Target, a DUF5130 family protein: MLNLRTTEEAQVPAGDVAVLTDHQRSELTRLVQTAEKLSGLTFSVYVGDLASGRKTALSLHGQLQDPAMSVLVAVDPNDRELHIITGRQARVGLTNHACSLAAMSMTSSFNVGDLLGGLRDGLIALGEQGRSAPVLHVRDV

Starting design, a 69-residue minibinder: MDEEEKKRLMEELKKAEEELKKLEKEIKSEKNPEKRRELMKEFFQLLDEFNRLMAELFGPPDGEVKVVW

Here is the predicted structure of the unmutated complex.
């Protein structure tokens, strides 16, 4: 099932898997869970080939269990492409502007070779921005 | 929603957008990681308010971002 794409099943079996250690994969899993806890949204991270770029990212997002509540962060380290796809309900809190800023921060780190650090900062930022229910809500009525 | 409240929300949205643009420029030019992190914290606090206003006025926007590095 594609909702486990931060795991080995979602990875290309050869070179891309060798780039992520077991520690790095474990940390990414915890970061996804943190972002989900902060936001109430579902997060999925894909690290690997995006064979058709945008089309592949959209396909991966559409195959998630609840795409409307889901945020996909898809990174192709070889082609140096990052895609952030937010479902129609997730985007209430995560606008394109917020995602663009997180993407700029992530790719700045990617550019100096820090893939995990970029994903860490980006997932936390997206999680904080995806929060839809601050303490004083207008929607509690 | 009456027209006066909608107008008020639109004005608040415009003010928040202007401040977000200012913070975005400061973040892009900031080389010190600690200062950049502080600016990003301010940016995301204001973006929370902006997103709340956007949702009240327009409903959810489409979300798709691509960056090449």
């Amino acid at each position: 099932m594609l909702n486990l794409r931060t795991t080995e099943e979602a990875q290309v079996p050869a070179g891309d898997v060798a780039v992520l250690t077991d520690h790095q994969r474990s940390e990414l899993t915890r970061l996804v869970q943190t972002a989900e806890k902060l936001s109430g949204l579902t997060f999925s991270v894909y690290v690997g080939d995006l064979a058709s770029g945008r089309k592949t990212a959209l396909s991966l997002h559409g195959q998630l269990q609840d795409p409307a509540m889901s945020v996909l962060v898809a990174v192709d380290p070889n082609d140096r492409e990052l895609h952030i796809i937010t479902g129609r309900q997730a985007r209430v809190g995560l606008t394109n502007h917020a995602c663009s800023l997180a993407a700029m921060s992530m790719t700045s780190s990617f550019n100096v070779g820090d893939l995990l650090g970029g994903l860490r900062d980006g997932l936390i930022a997206l999680g904080e921005q995806g929060r839809s229910a601050p303490v004083l809500h207008v929607r509690d009525v | 929603m009456d027209e006066e409240e909608k107008k008020r929300l639109m004005e608040e949205l415009k003010k928040a957008e202007e401040e977000l643009k200012k913070l975005e420029k400061e973040i892009k030019s900031e080389k010190n990681p600690e200062k950049r992190r502080e600016l990003m914290k301010e940016f995301f606090q204001l973006l929370d308010e902006f997103n709340r206003l956007m949702a009240e006025l327009f409903g959810p926007p489409d979300g798709e971002v691509k960056v090449v590095w």

The site was the edge of a target strand and the helix beside it. Near its C-terminus, the binder paired with that edge through backbone hydrogen bonds from G63, V65, V67 and W69 to target T86, I84, L82 and R80, respectively. Binder V65, V67 and W69 also lay against the helix, while E64 formed a salt bridge with target R54. All structures and binding outcomes here were computed, and none was measured. Each step mutated the parent, meaning the best design up to that point.

Step 1, N51D/V65S, was predicted to weaken binding. V65 had rested against target N96, C99 and S100, whereas N51, on the binder's second helix, had no lasting contact. Losing valine's nonpolar bulk is a plausible cause, but the mutant could not be placed reliably and the two mutations were not separated.

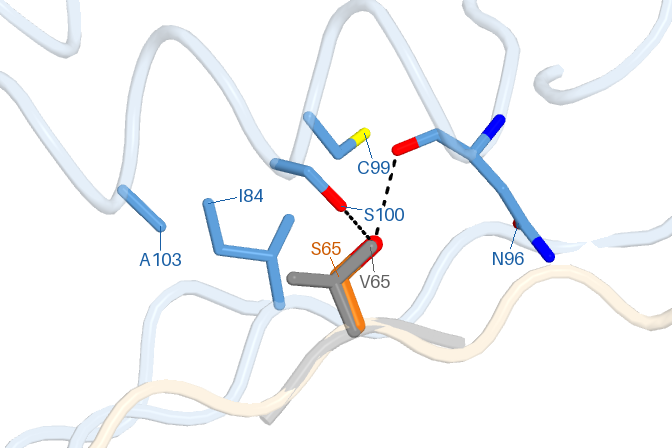
V65S beside target I84, N96, C99 and S100, with the old side chain gray, the new one orange and target residues blue. Only one of the repeated predictions is pictured each time, with dashes for its possible hydrogen bonds; only those that persist from model to model count as bonds in the text.

In step 2, K28V/W69Y underperformed in silico. Binder W69 had nestled among target V75, P77, R80, E81, L82, T107, F110 and N111, while K28, on the binder's first helix, had no regular partner. Tyrosine's smaller ring may have filled that pocket less well, although the mutant's placement was too uncertain to tell. The starting design remained the parent.

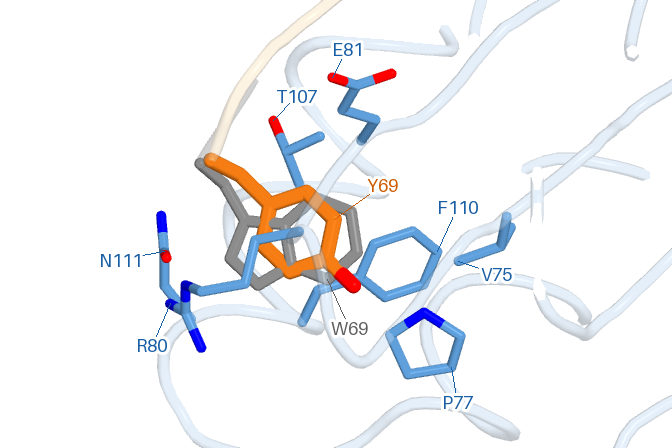
W69Y among target V75, P77, R80, T107, F110 and N111.

Step 3 introduced E24K/L47Y and was predicted to boost binding. Neither helical position had held a stable contact before, and afterward Y47 only grazed target L101. The binder shifted, and its E64 came to lean on target L58 in place of R54. These small changes did not explain the gain. Both mutations were carried forward.

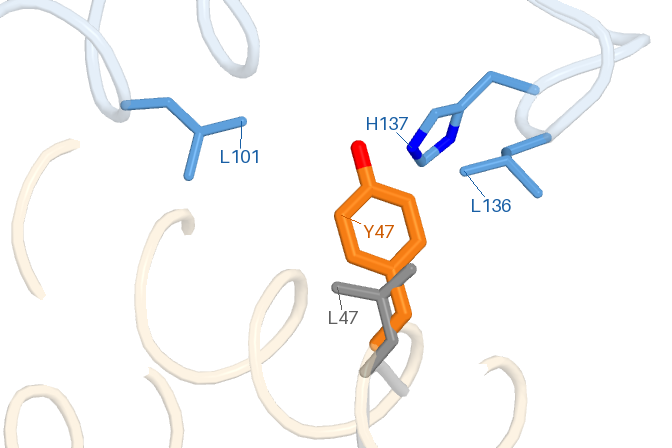
L47Y with target L101, L136 and H137, the old binder overlaid on the new pose.

Step 4, K28H/V67L, was predicted to strengthen binding and gave the next parent. Binder L67 kept the backbone bond to target L82 and the contacts with A103 and T107, and also reached M104 as the binder resettled. The longer nonpolar side chain probably covered this face of the target helix better. Binder H28 made no persistent contact, though a contribution from it could not be excluded.

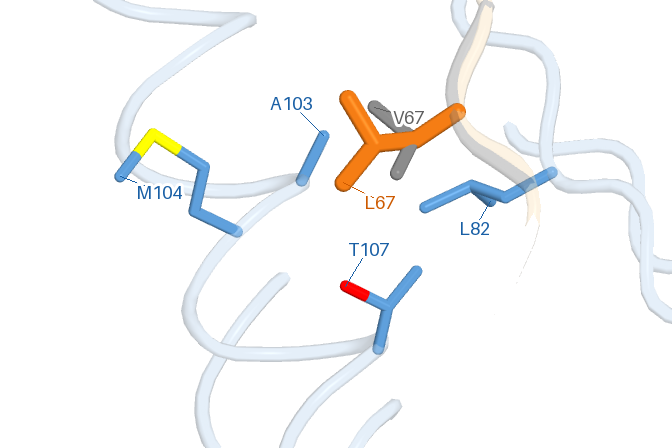
V67L against target L82, A103, M104 and T107.

D62A/G63R, in step 5, was predicted to diminish binding sharply. In the loop before the binder's strand, D62 had made a backbone hydrogen bond to target R91, which A62 lacked. Binder R63 kept the pairing with target T86 and hydrogen-bonded to L94 and N96, but brought its positive charge close to R91. Repulsion, or the loss of glycine's flexibility, may have outweighed the shifted binder's new contacts with target R88 and R91. The pair was dropped.

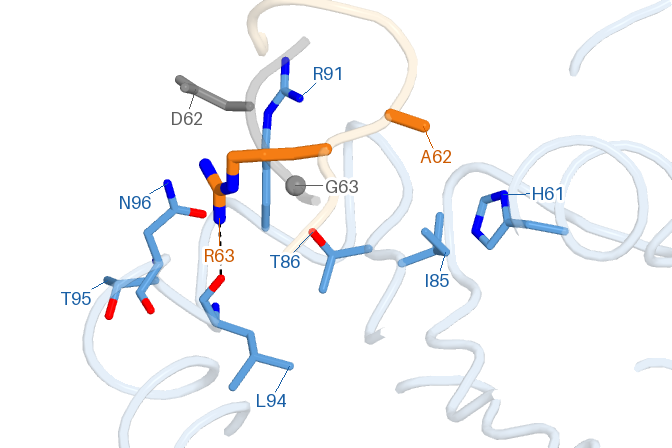
D62A/G63R near target T86, R91, L94 and N96.

The F44L/N51D mutant of step 6 was expected to be a weaker binder and was set aside. On the binder's second helix, F44 had lain against target S59 and N51 had brushed target L58. The binder moved, and neither replacement held a contact. The lost aromatic surface may have mattered, but so may the added charge.

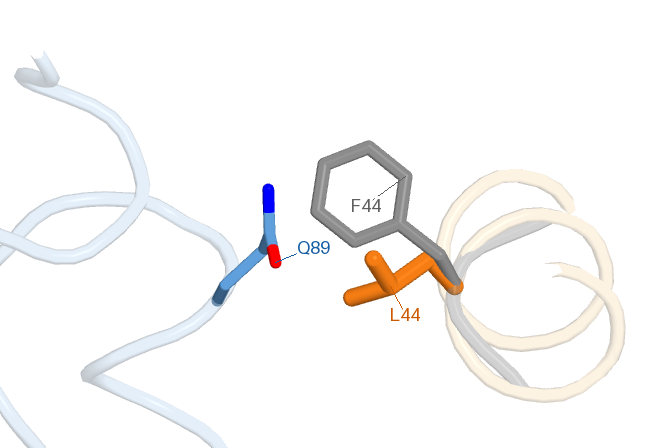
F44L with target Q89, the old binder superimposed on the new pose.

Step 7, K41Y/D62A, underperformed the parent in silico. Y41, on the second helix, gained only a glancing contact with target M104, and A62 again lacked the backbone bond to target R91. Binder V68 met target E81 in the altered pose. The result cast suspicion on D62A without isolating it, and neither mutation was kept.

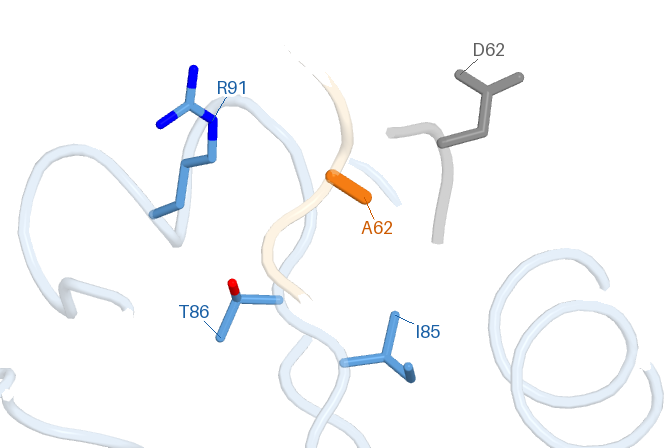
D62A near target I85, T86 and R91, the old binder overlaid on the new pose.

In step 8, R37A/E64D was predicted to be very harmful. The shorter D64 retained the salt bridge to target R54 and the contact with I85, but lay against R54 instead of L58 as the binder moved. Binder position 37, on the second helix, had no stable contact in either form. The contacts did not account for so large a loss, and the parent stood.

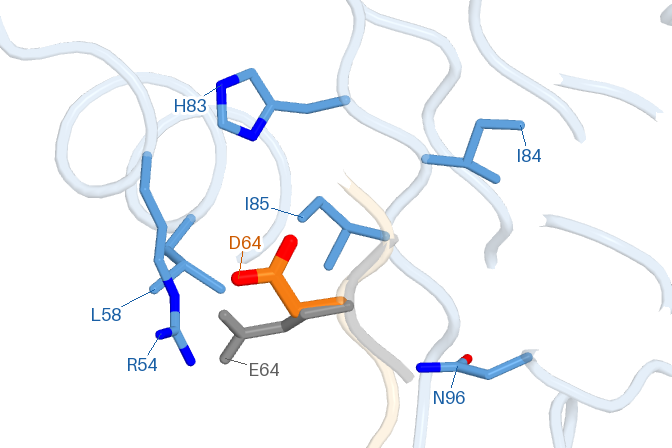
E64D beside target R54, L58, H83 and I85.

Step 9, D48Q/R52A, outperformed in silico and became the parent. Binder position 48 gave up a salt bridge with target K55 for a faint contact with S100, while position 52, on the same helix, remained without a partner. The binder repositioned: its K24 formed a salt bridge with target E81, and its H28 and P33 made backbone hydrogen bonds to target R80 and N111, although its W69 slipped off target L82. The benefit probably came from this rearrangement.

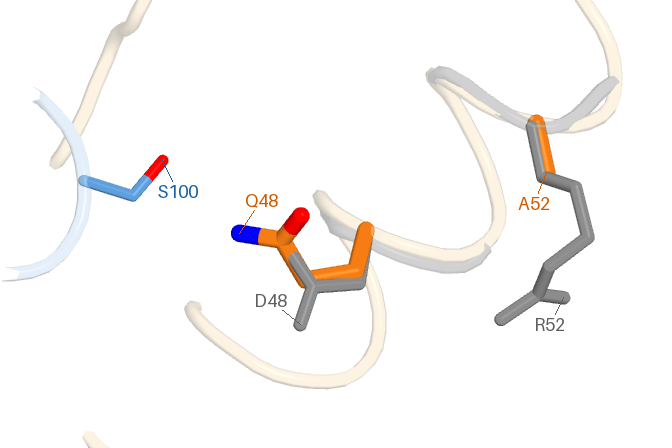
D48Q/R52A with target S100, the old binder superimposed on the new pose.

Step 10 applied D62A/G63R to this newer parent and was predicted to weaken binding greatly. Once more A62 lost the backbone bond to target R91, and binder R63 placed a like charge beside that arginine. Hydrogen bonds from binder P33 and R36 to target N111 also disappeared. The pair was discarded, and its cost in two backgrounds suggested a problem local to the loop.

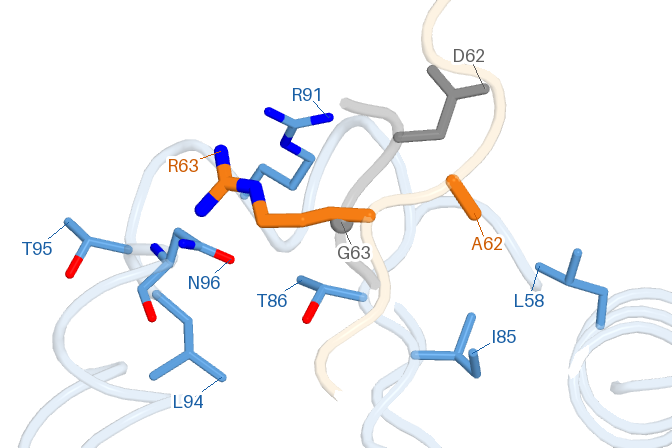
D62A/G63R among target L58, I85, T86, R91 and N96.

M40Q/P60D/E64D, in step 11, was predicted to be helpful, and all three mutations were retained. On the second helix, M40 had leaned on target T107 and N111; Q40 instead lay against target M104 and hydrogen-bonded to T107, a natural pairing of amide and hydroxyl. Binder D60 lightly touched target R91, where proline had had no regular contact. D64 kept its bridge to target R54, lost L58 and added a backbone bond to N96. E64D had now appeared in both a loss and a gain, so its companions or the pose evidently mattered.

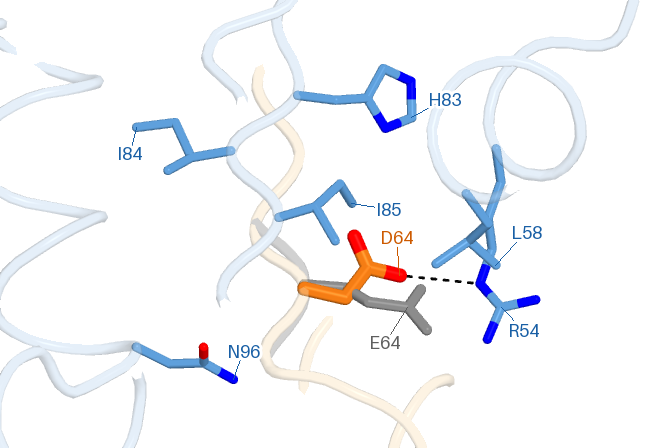
E64D with target R54, L58, I85 and N96.

Step 12, K66A, was predicted to be harmless but no improvement, so the lysine stayed. Alanine preserved the strand's contact with target H83 and gave up the salt bridge to E81. Elsewhere, binder Y47 and V65 gained contacts with target H83 and S100. The bridge appeared dispensable, or else these adjustments made up for it.

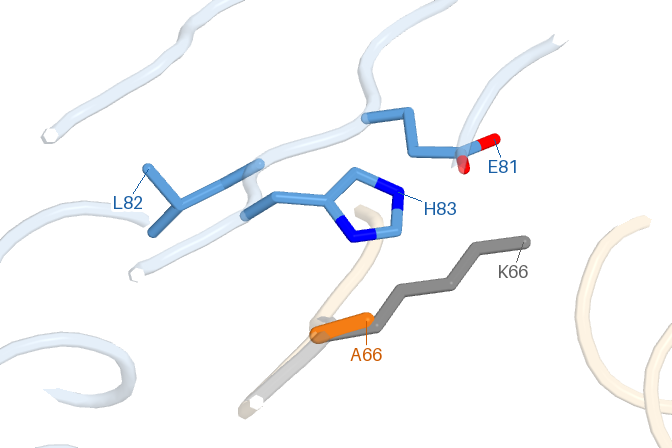
K66A across from target E81, L82 and H83.

With K24L/L67A, step 13 produced what was expected to be a much weaker binder. A67 kept the backbone pairing with target L82 but no longer reached A103, M104 or T107, and L24 forfeited salt bridges to target D79 and E81. The binder shifted, and its Q40 also lost its hold on the target helix. Both nonpolar cover and charge pairing had gone, so the cost could not be divided between them. The parent was unchanged.

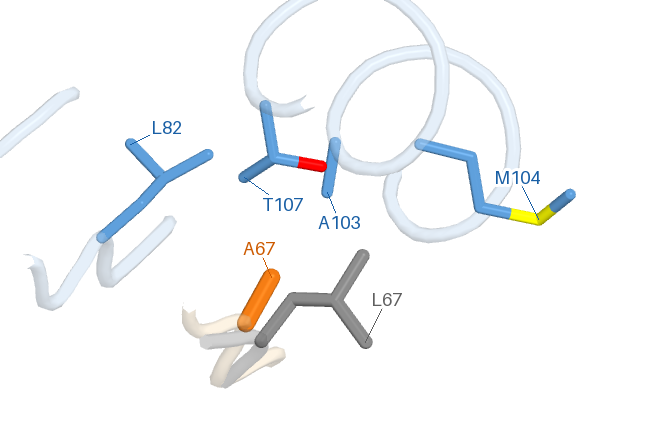
L67A facing target L82, A103, M104 and T107.

Step 14, Q40T/D64E, was predicted to diminish binding substantially and was not adopted. T40 lost both the contact with target M104 and the hydrogen bond to T107. E64 kept all of the aspartate's interactions and regained target L58. The contacts therefore pointed to threonine's short reach, although the longer acid may also have fitted this parent poorly.

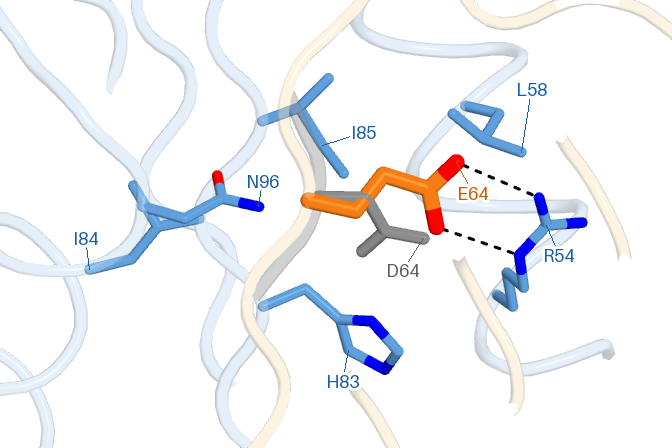
D64E beside target R54, L58, I85 and N96.

In step 15, F50Y was predicted to leave binding about the same. F50, on the second helix, had rested on target R54, which tyrosine only skimmed. A new hydrogen bond from binder D64 to target H83 and a contact between binder V65 and target S100 may have compensated. Phenylalanine was kept.

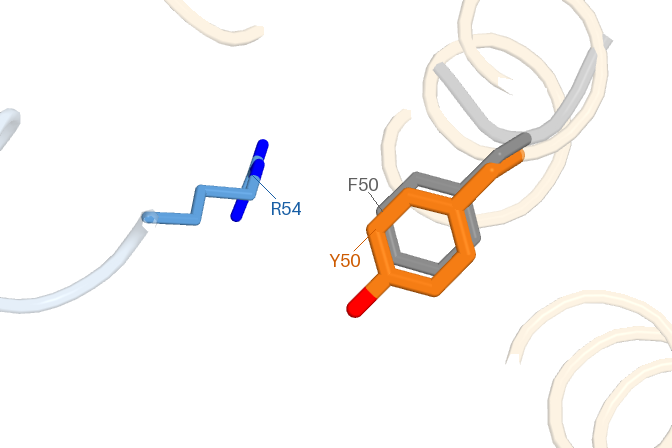
F50Y next to target R54.

Step 16, F44H/P61V/G63W, underperformed in silico and was rejected. H44 hydrogen-bonded to target S100 but lost phenylalanine's contact with N96, and V61 lacked proline's backbone bond to target R91. W63 lay against target R91 and N96 without glycine's backbone pairing to T86. A bulky residue may have distorted the entry to the binder's strand, though any of the three mutations could have contributed.

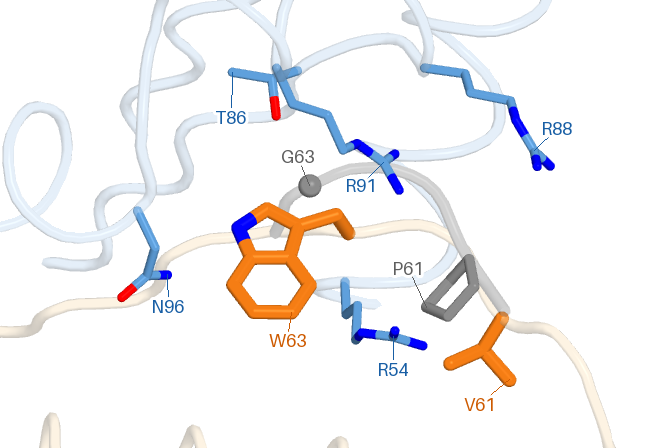
P61V/G63W near target R54, T86, R88, R91 and N96.

Step 17, D62E, was predicted to strengthen binding. In this parent, D62 had only fleeting contacts around target R91; E62 formed a salt bridge with that arginine and a backbone hydrogen bond to target N96. The extra methylene probably brought the carboxylate within reach. Binder N51 and D60 also engaged target R54, while the bridge from binder K24 to target D79 and backbone bonds from binder P61 and D64 were lost. As a lone mutation, D62E could be credited with the gain, and it was kept.

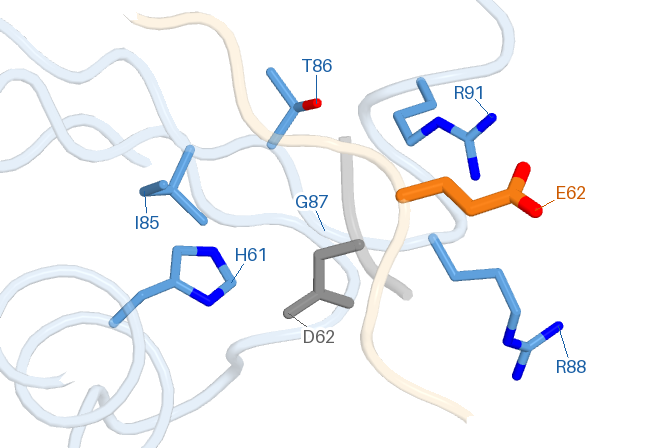
D62E among target H61, T86, G87, R88 and R91.

The best design overall carried E24K/K28H/M40Q/L47Y/D48Q/R52A/P60D/D62E/E64D/V67L. It was expected to be a far stronger binder than the start, and its interface was modelled with confidence.

Its sequence: MDEEEKKRLMEELKKAEEELKKLKKEIHSEKNPEKRRELQKEFFQLYQEFNALMAELFGDPEGDVKLVW

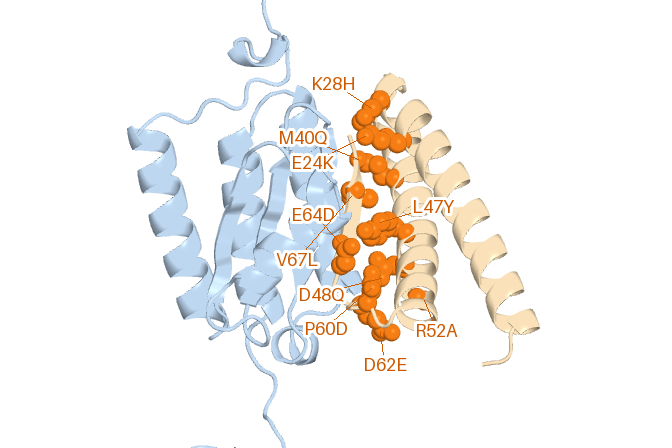
The whole final complex, with the target pale blue, the binder pale orange and side chains that differ from the start as orange spheres.

Taken together, the predictions favored a binder that paired with the target's strand edge from R80 to T86 and covered the neighboring helix with nonpolar side chains: valine at binder position 65, leucine at 67 and tryptophan at 69. Around that core they favored complementary charge, with E62 reaching target R91, acids at 60 and 64 beside target R54, and K24 near target E81. The choice between aspartate and glutamate at 64 was never isolated. From the binder's second helix, they favored a long polar side chain at 40 for target M104 and T107, and phenylalanine at 44 against target N96 and S100. Binder positions 66 and 50 tolerated alanine and tyrosine, respectively.

The predictions argued against shrinking the side chains at binder positions 65, 67 and 69, shortening Q40, replacing F44, removing the acid at 62, or exchanging G63 for a large residue, especially a positive one next to target R91. Each of these cautions came from mutations made in combination, so each remained an inference.